Antibody Fv variants against a bacterial ferredoxin

Target ferredoxin: MAMVVTEPCFGCKFTDCVVVCPTECFHEGESMLFINPDECIDCGACVPECPVSAIFYEGDVPAAWKGYVELNREMAPVCPPIRERKAPLPERERLPDETGGGDRMNGR

Starting Fv, numbered sequentially along each chain: VH: EVQLQQSGAELVRPGALVKLSCKASGFSITGYLIHWVKQRPEQGLEWIGWIRPSSGYTIYDPRFRGKASITADTSSNTAYLQLSSLTSEDAAVYYCATLGLLLFGPEDYWGQGTTLTVSA VL: DIQMTQSPSSLFASLGGKVTITCKASQDIQNFLAWFQHKPGKGPRLLIHYTNRLQPGIPSRFSGSGSGRDYSFSISNLEPEDIATYYCLQAYDNFTFGGGTKLEIK

The predicted pose of the binder on its target:
């Protein structure tokens, strides 16, 4: 089992978690971070560091978000590693201005 | 074109076993969870379970344990629902779906449904 | 197991009007609530997930709200194509559909 980055990271990319990872298993996508499960040691040090509570033990991931387990596995190897804290994404990208309109990203 | 194409209608006898299929085109099932949903006209929709095709791991609603078995074959890009010990309660339309519940990830795709009739 | 109580089971409404459908969960589901539209002869279609996030291509006259155990779904400016059965789905601990609401337009 590994830690999994889930939906609250999307559009935010707070990187507080990165600096406490002993195996440097975080990888940077365009809109969110991903954990490489083969590099993660299940230490859990990253969980309390996320300001939006995006990181879970795999077994604790809410049902709706179970697809992030596979997404982390697939995306981490093809995204560059991130080892240092960076500024998060602009705040308007984290929250839609209104319900509806249909511009939800299905990107990387 | 992206779709989930389900096998055709089935007419089976009580006590029998049936295996329904759900073939994906335009995407690989290994990037998704594949869900199965039962629909009876008077009972609405019921979630059966899902499979993670990359690992074969499954989760079921407790009401379907012992009734349903979900499998996948990544080489044929197909998920399957097997139903055993059929009764009239199992007569329904069965859907496979990705349930596009992720903000970042696969979209919502549904198969066309497979009608299962159970006759004496 | 999380139980979902959807109300009402059926609705009659006028074109151009507004309807509201509710779902109550047996426990806090932390906004993991989705809404589906189902028309005869077709597979269901996801309209809204995570309480209020509209799917791409879904008109803004569809909306969702709620928190905790209590969630609502509304359609404003009703059109003939909105005739369907609507279902909520909790997606916090496994998946549970509500009983459905059949919408008819007079």
């Amino acid at each position: 089992m590994a830690m999994v980055v889930t939906e609250p990271c999307f559009g935010c990319k707070f990187t507080d978690c990165v600096v406490v990872c002993p195996t440097e298993c975080f990888h940077e996508g365009e809109s969110m971070l991903f954990i490489n499960p083969d590099e993660c040691i299940d230490c859990g040090a990253c969980v309390p560091e996320c300001p939006v509570s995006a990181i879970f033990y795999e077994g604790d991931v809410p049902a709706a978000w179970k697809g992030y387990v596979e997404l982390n596995r697939e995306m981490a190897p093809v995204c560059p590693p991130i080892r240092e804290r960076k500024a998060p994404l602009p705040e308007r990208e984290r929250l839609p201005d209104e319900t509806g309109g249909g511009d939800r990203m299905n990107g990387r | 074109e992206v779709q989930l194409q389900q096998s055709g209608a089935e007419l089976v006898r009580p006590g029998a076993l049936v295996k329904l299929s759900c073939k994906a085109s335009g995407f690989s099932i290994t990037g998704y969870l594949i869900h199965w949903v039962k629909q009876r006209p008077e009972q609405g929709l019921e979630w059966i379970g899902w499979i993670r095709p990359s690992s074969g791991y499954t989760i079921y609603d407790p009401r379907f344990r012992g009734k349903a078995s979900i499998t996948a074959d990544t080489s044929s890009n197909t998920a399957y629902l097997q139903l055993s010990s059929l009764t009239s309660e199992d007569a329904a339309v069965y859907y496979c779906a990705t349930l596009g519940l992720l903000l970042f990830g696969p979209e919502d795709y549904w198969g066309q449904g497979t009608t299962l009739t159970v006759s004496a | 197991d999380i139980q979902m109580t959807q109300s009402p089971s059926s609705l009659f409404a006028s074109l151009g009007g507004k309807v509201t459908i509710t779902c109550k969960a047996s426990q806090d589901i932390q906004n993991f609530l989705a809404w589906f539209q189902h028309k005869p002869g077709k597979g269901p279609r996801l309209l809204i997930h995570y309480t209020n996030r509209l799917q791409p291509g879904i008109p803004s006259r569809f909306s969702g709200s709620g928190s905790g155990r209590d969630y609502s779904f509304s359609i404003s400016n009703l059109e003939p194509e909105d005739i369907a059965t609507y279902y909520c789905l909790q997606a916090y601990d496994n998946f549970t559909f509500g009983g459905g609401t059949k919408l008819e337009i007079k």

All structures and outcomes here are computed predictions, and none has been checked by experiment.

Heavy Gly105→Ser makes the modelled interaction stronger and becomes the baseline. Neither residue at this CDR-H3 position keeps steady contact with the target, although light Phe95 now reaches target Ala64. Serine is less flexible than glycine and may steady the loop.

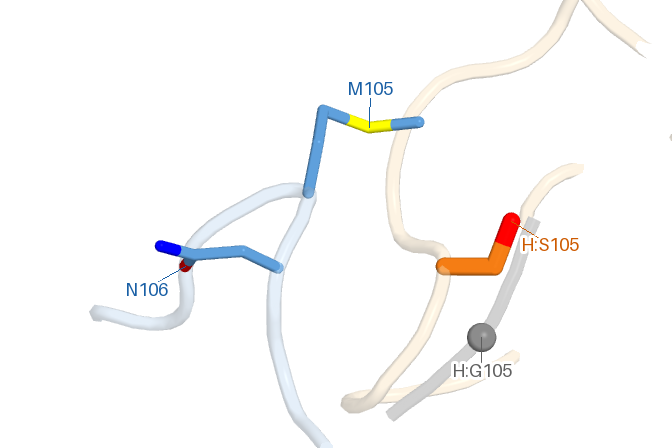
Heavy Gly105→Ser near target Met105 and Asn106, with the old side chain gray, the new one orange and target residues blue. The close-ups each come from a single predicted structure, whose polar contacts are dashed; the discussion ignores those that don't recur across predictions.

With heavy Leu101→Trp + light Phe32→Leu, predicted binding is much weaker, and the pair is dropped. Trp101 touches target Ala64 as leucine did, while light Leu32 keeps target Pro62 and Trp65 but loses Ala64. The binder also moves, breaking the hydrogen bond from heavy Ser54 to target Glu70. Either mutation could be responsible.

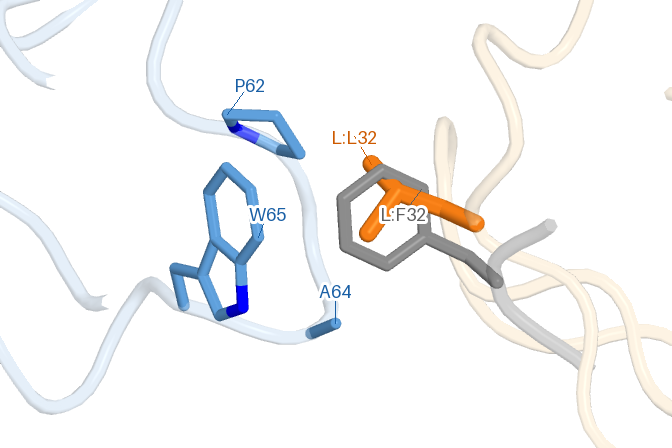
Light Phe32→Leu with target Pro62, Ala64 and Trp65.

Heavy Phe104→Ser + light Asn94→His leaves predicted binding about the same and is not kept. Ser104 still meets target Phe10 and Tyr68 but gives up Gly67 and Leu71, and light position 94 only grazes target Ala63 either way. In the altered pose, CDR-H2 makes new polar contacts with target Glu70 and Glu74, which may offset the lost ring.

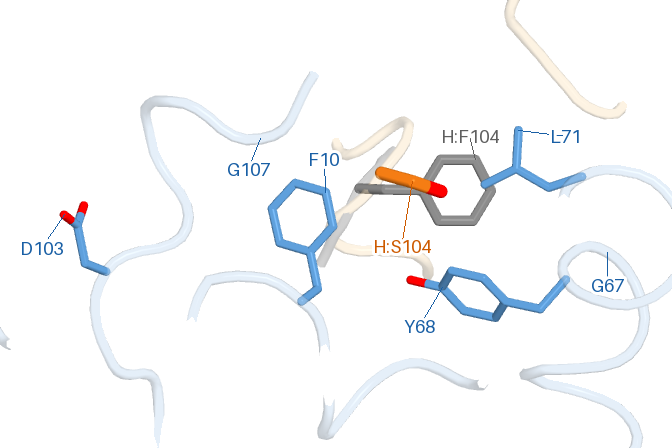
Heavy Phe104→Ser with target Phe10, Gly67, Tyr68 and Leu71.

The modelled interaction gets stronger with heavy Arg52→Tyr, the new baseline. In CDR-H2, arginine lay against target Val69 and Glu70, whereas tyrosine rests on Glu70 and Glu74 and hydrogen bonds to Glu74. As the binder resettles, heavy Ser54 switches its hydrogen bond to Glu74 and heavy Ser55 takes up Glu70. A rigid ring with a donor seems to suit this acidic helix better than a flexible positive side chain.

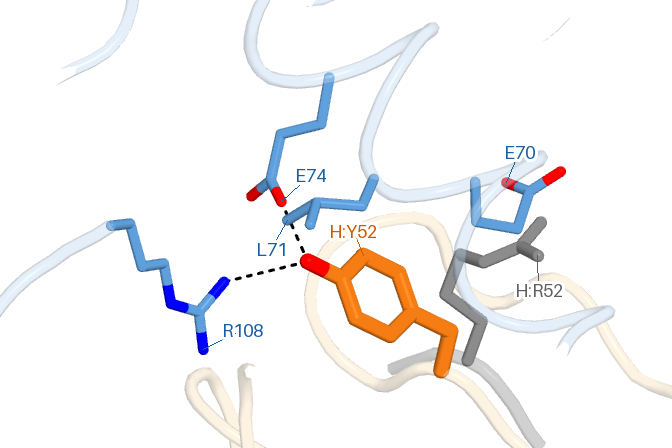
Heavy Arg52→Tyr with target Glu70, Leu71 and Glu74, the old binder laid onto the new pose.

Heavy Tyr57→Leu + heavy Leu103→Lys makes predicted binding much weaker and is discarded. The binder shifts, and position 57 trades target Glu70 for Leu71. Leu103 sat against target Glu7, Phe10 and Pro96, with a backbone hydrogen bond to Glu7, but lysine only brushes Glu7. Losing that hydrophobic fit is a plausible cause, though the mutations are not tested separately.

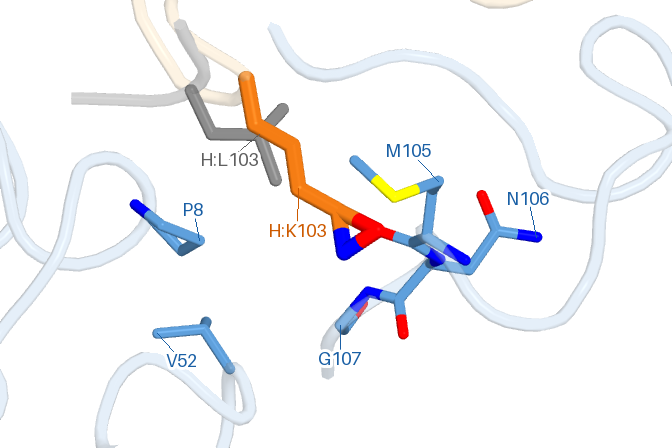
Heavy Leu103→Lys near target Pro8, Val52 and Met105, the old binder laid onto the new pose.

For heavy Tyr52→His + heavy Phe104→Trp, the modelled interaction gets much weaker, so the baseline stays. Tyr52 held target Glu70 and Glu74, and Phe104 lay among target Phe10, Gly67, Tyr68 and Leu71. The variant cannot be placed reliably on the target, so there are no new contacts to explain the result.

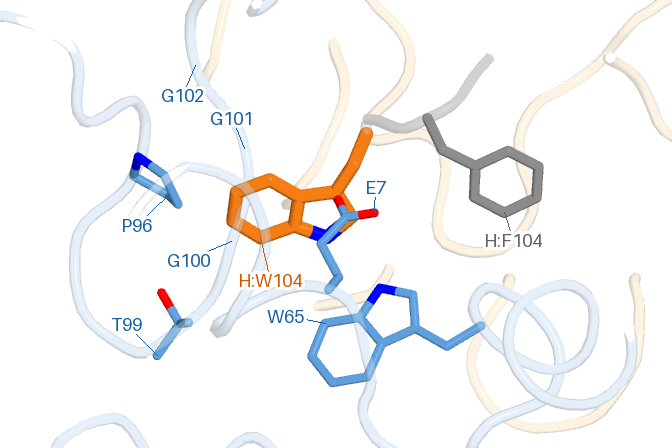
Heavy Phe104→Trp near target Glu7, Trp65 and Pro96, the variant laid onto the earlier design's pose.

Predicted binding is stronger with heavy Ser54→Glu + heavy Tyr57→Ser, and both are carried forward. With the binder repositioned, Ser57 hydrogen bonds to target Glu70, where tyrosine only made packing contact. Glu54 replaces a hydrogen bond to target Glu74 with a close approach of like charges. The chemistry suggests that Ser57 supplies the gain, but no variant isolates it.

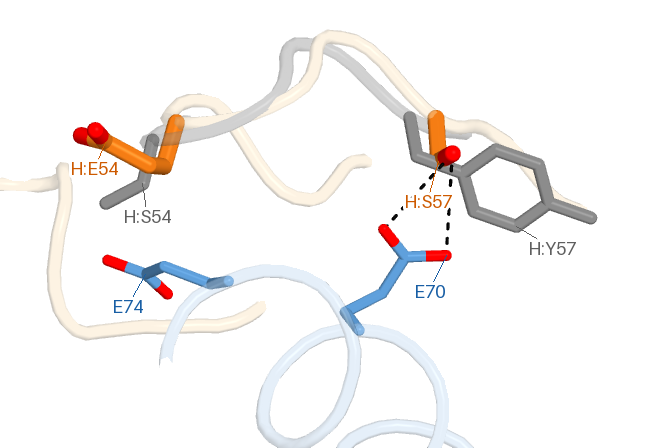
Heavy Ser54→Glu + heavy Tyr57→Ser with target Glu70 and Glu74.

Heavy Leu33→Gln + light Phe32→Leu weakens the modelled interaction and is set aside. Heavy Leu33 rested on target Gly67, while glutamine only skims Lys66 and Gly67. Light Leu32 again loses target Ala64. Both changes thin the nonpolar contact with this helix, which may explain the decline.

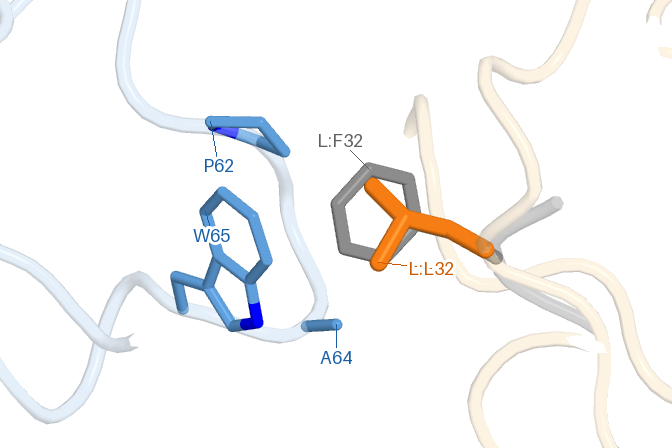
Light Phe32→Leu with target Pro62, Ala64 and Trp65.

With heavy Tyr52→Trp + heavy Glu54→Ser, the modelled interaction gets stronger, and the variant becomes the baseline. Tryptophan keeps tyrosine's contacts with target Glu70 and Glu74, including the hydrogen bond to Glu74. Restoring Ser54 removes the like-charge pairing and recovers its own hydrogen bond to Glu74. The broader ring, the relief of repulsion or both could help.

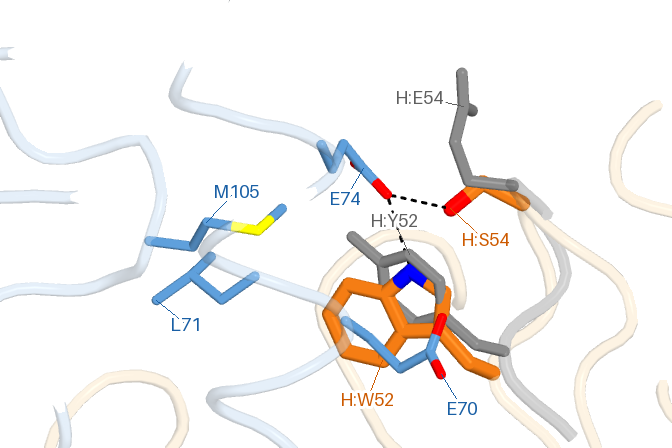
Heavy Tyr52→Trp + heavy Glu54→Ser with target Glu70, Leu71 and Glu74.

Light Gln55→Tyr makes no real difference to predicted binding and is not adopted. Neither side chain at this CDR-L2 position holds on to the target. The binder moves and loses the salt bridge between heavy Glu107 and target Arg104, which therefore appears dispensable.

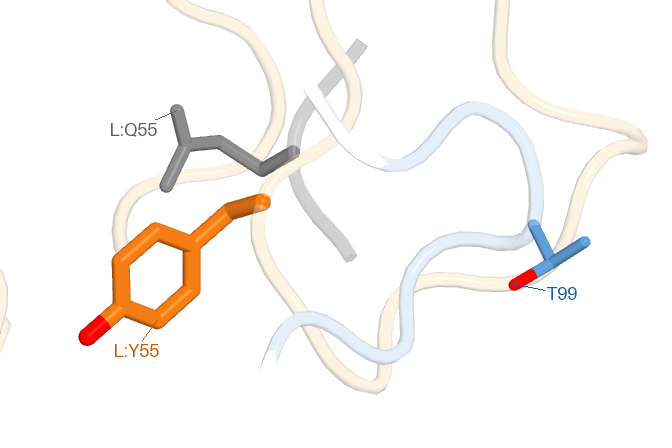
Light Gln55→Tyr near target Thr99.

Heavy Gly31→Trp + light Leu54→Tyr leaves the modelled interaction essentially unchanged, and the baseline stands. Neither original residue had a lasting target contact. In a shifted pose, Trp31 in CDR-H1 reaches target Leu71, Met75 and Arg108, and light Tyr54 grazes target Gly101. The contacts do not explain why this extra surface brings no gain.

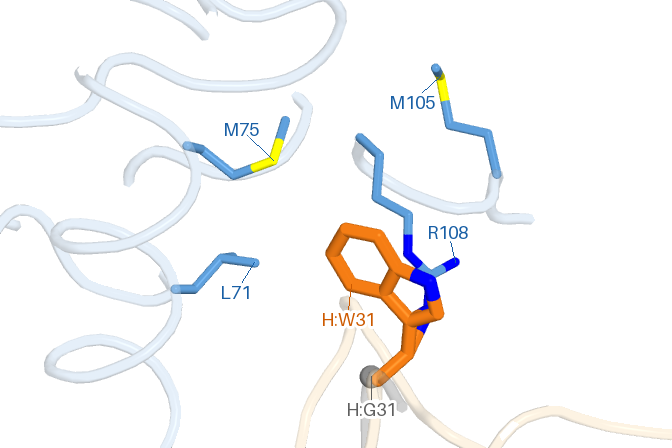
Heavy Gly31→Trp with target Leu71, Met75, Met105 and Arg108.

Predicted binding is much weaker for heavy Trp52→Lys + heavy Glu107→Thr, which is dropped. Lysine touches target Glu70 but loses Glu74, and as the binder moves, heavy Ser54, Ser55 and Ser57 all lose their hydrogen bonds to these glutamates. Thr107 gives up the salt bridge to target Arg104. Since that bridge was lost earlier at no evident cost, position 52 is the likelier cause.

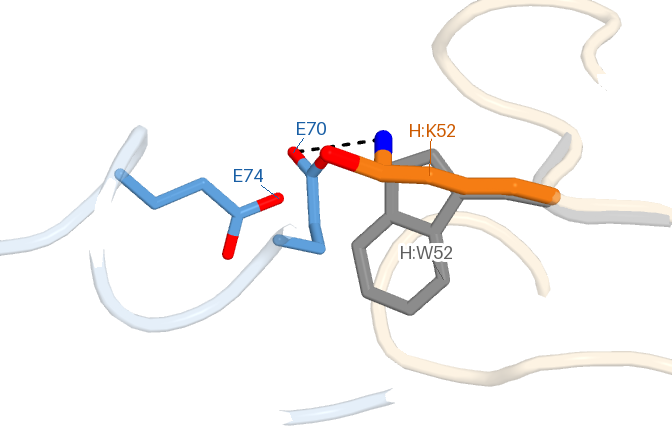
Heavy Trp52→Lys with target Glu70 and Glu74, the old binder laid onto the new pose.

After light Arg53→Glu + light Ala91→Gly, predicted binding is about level, and neither mutation is kept. Light Arg53 lay against target Glu98, while glutamate only brushes Thr99. Gly91 in CDR-L3 loses alanine's packing against target Ala64 but retains the backbone hydrogen bonds to Ala63 and Ala64. Those bonds need no side chain, which may explain the tolerance.

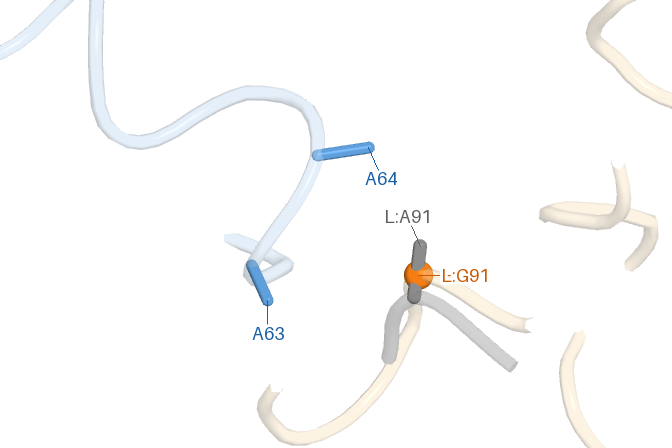
Light Ala91→Gly with target Ala63 and Ala64.

Heavy Thr30→Pro + light Leu54→Ile has no appreciable effect on the modelled interaction and is left out. Neither position engages the target steadily before or after, and heavy Trp52 merely adds a contact with target Leu71.

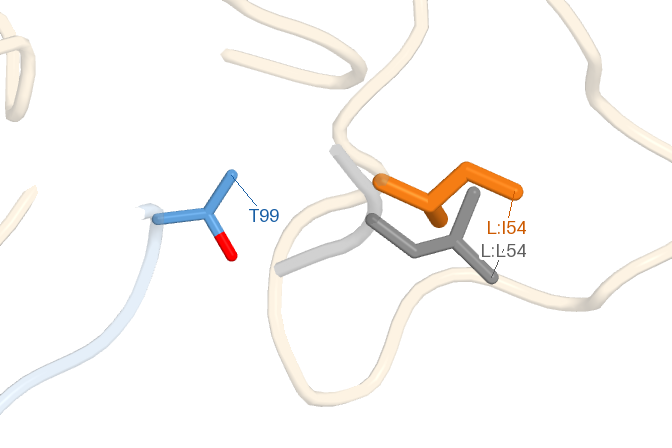
Light Leu54→Ile near target Thr99.

The modelled interaction gets much weaker with heavy Thr30→Val + heavy Trp52→Asn, so the baseline is retained. Position 30 still makes no steady contact. Asparagine hardly reaches target Glu70 and loses Glu74, and the displaced binder loses the hydrogen bonds from heavy Ser55 and Ser57 to Glu70. This suggests that the large ring helps hold the neighbouring serines against the helix.

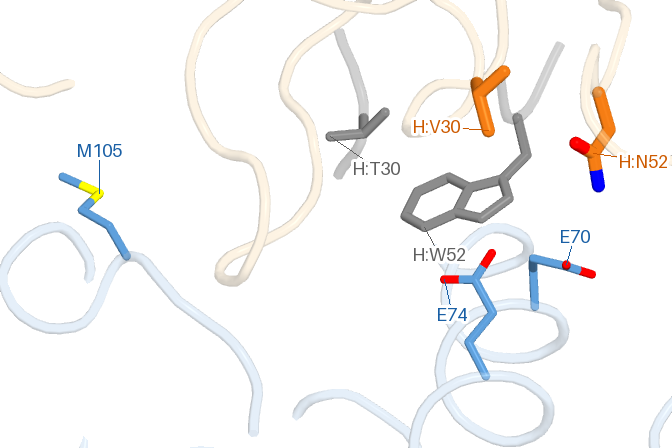
Heavy Thr30→Val + heavy Trp52→Asn with target Glu70, Glu74 and Met105.

Light Tyr92→Arg leaves predicted binding much as it was and is not carried forward. Arginine loses the ring's contact with target Pro62 but keeps the backbone hydrogen bond to target Ala63. As at light position 91, the main chain seems to matter more than the side chain.

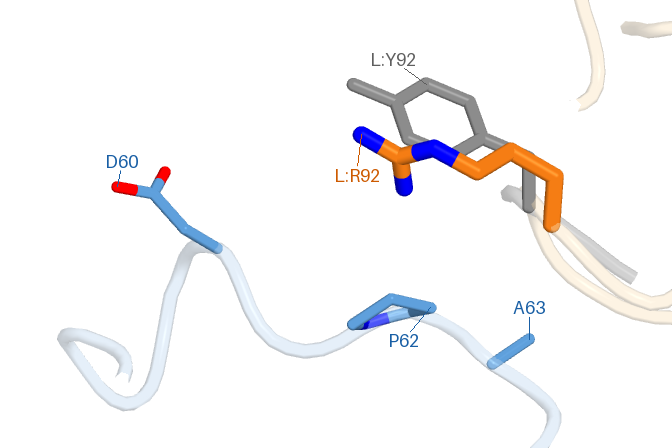
Light Tyr92→Arg with target Asp60, Pro62 and Ala63.

With heavy Phe104→Val + light Phe32→His, predicted binding is weaker, and the pair is discarded. Valine keeps target Phe10, Tyr68 and Leu71 but loses Gly67 and Met105, and the binder shifts. Light His32 retains target Pro62, Ala64 and Trp65, though with a smaller, more polar ring. Serine was tolerated at heavy position 104 in an earlier background, so valine's size alone may not explain the loss.

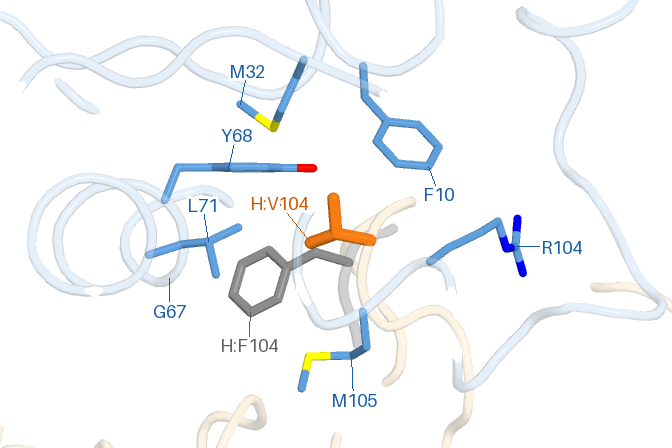
Heavy Phe104→Val with target Phe10, Gly67, Tyr68, Leu71 and Met105.

The best design carries heavy Arg52→Trp + heavy Tyr57→Ser + heavy Gly105→Ser, with heavy Ser54 restored and the light chain unchanged. Its predicted binding is much stronger than that of the starting Fv, and its interface is modelled with confidence.

Final Fv: VH: EVQLQQSGAELVRPGALVKLSCKASGFSITGYLIHWVKQRPEQGLEWIGWIWPSSGSTIYDPRFRGKASITADTSSNTAYLQLSSLTSEDAAVYYCATLGLLLFSPEDYWGQGTTLTVSA VL: DIQMTQSPSSLFASLGGKVTITCKASQDIQNFLAWFQHKPGKGPRLLIHYTNRLQPGIPSRFSGSGSGRDYSFSISNLEPEDIATYYCLQAYDNFTFGGGTKLEIK

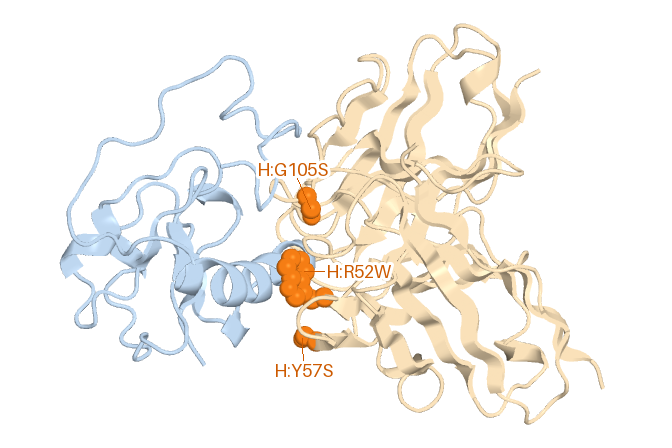
The final complex, with the target pale blue, the binder pale orange and side chains that differ from the start as orange spheres.

Against target Glu70 and Glu74, the predictions favor a large aromatic hydrogen bond donor, tryptophan or tyrosine, at heavy position 52, with small neutral donors such as serine at heavy 54, 55 and 57. Variants with lysine, asparagine or histidine at 52 all fare much worse, though each carries a second mutation. Serine is also preferred to glycine at heavy 105, despite making no steady contact.

Elsewhere they favor keeping the nonpolar contacts: heavy Leu103 against target Glu7 and Phe10, heavy Leu33 against target Gly67, and light Phe32 across target Pro62, Ala64 and Trp65. Heavy Phe104 fits beside target Phe10, Tyr68 and Leu71, although evidence that its ring is required is mixed. Light 91 and 92 bond to target Ala63 and Ala64 through the backbone and tolerate the side chains tried. The predictions give no reason to add bulk at the rim, and they argue against trading ring or leucine contacts for lysine simply because the target nearby is acidic.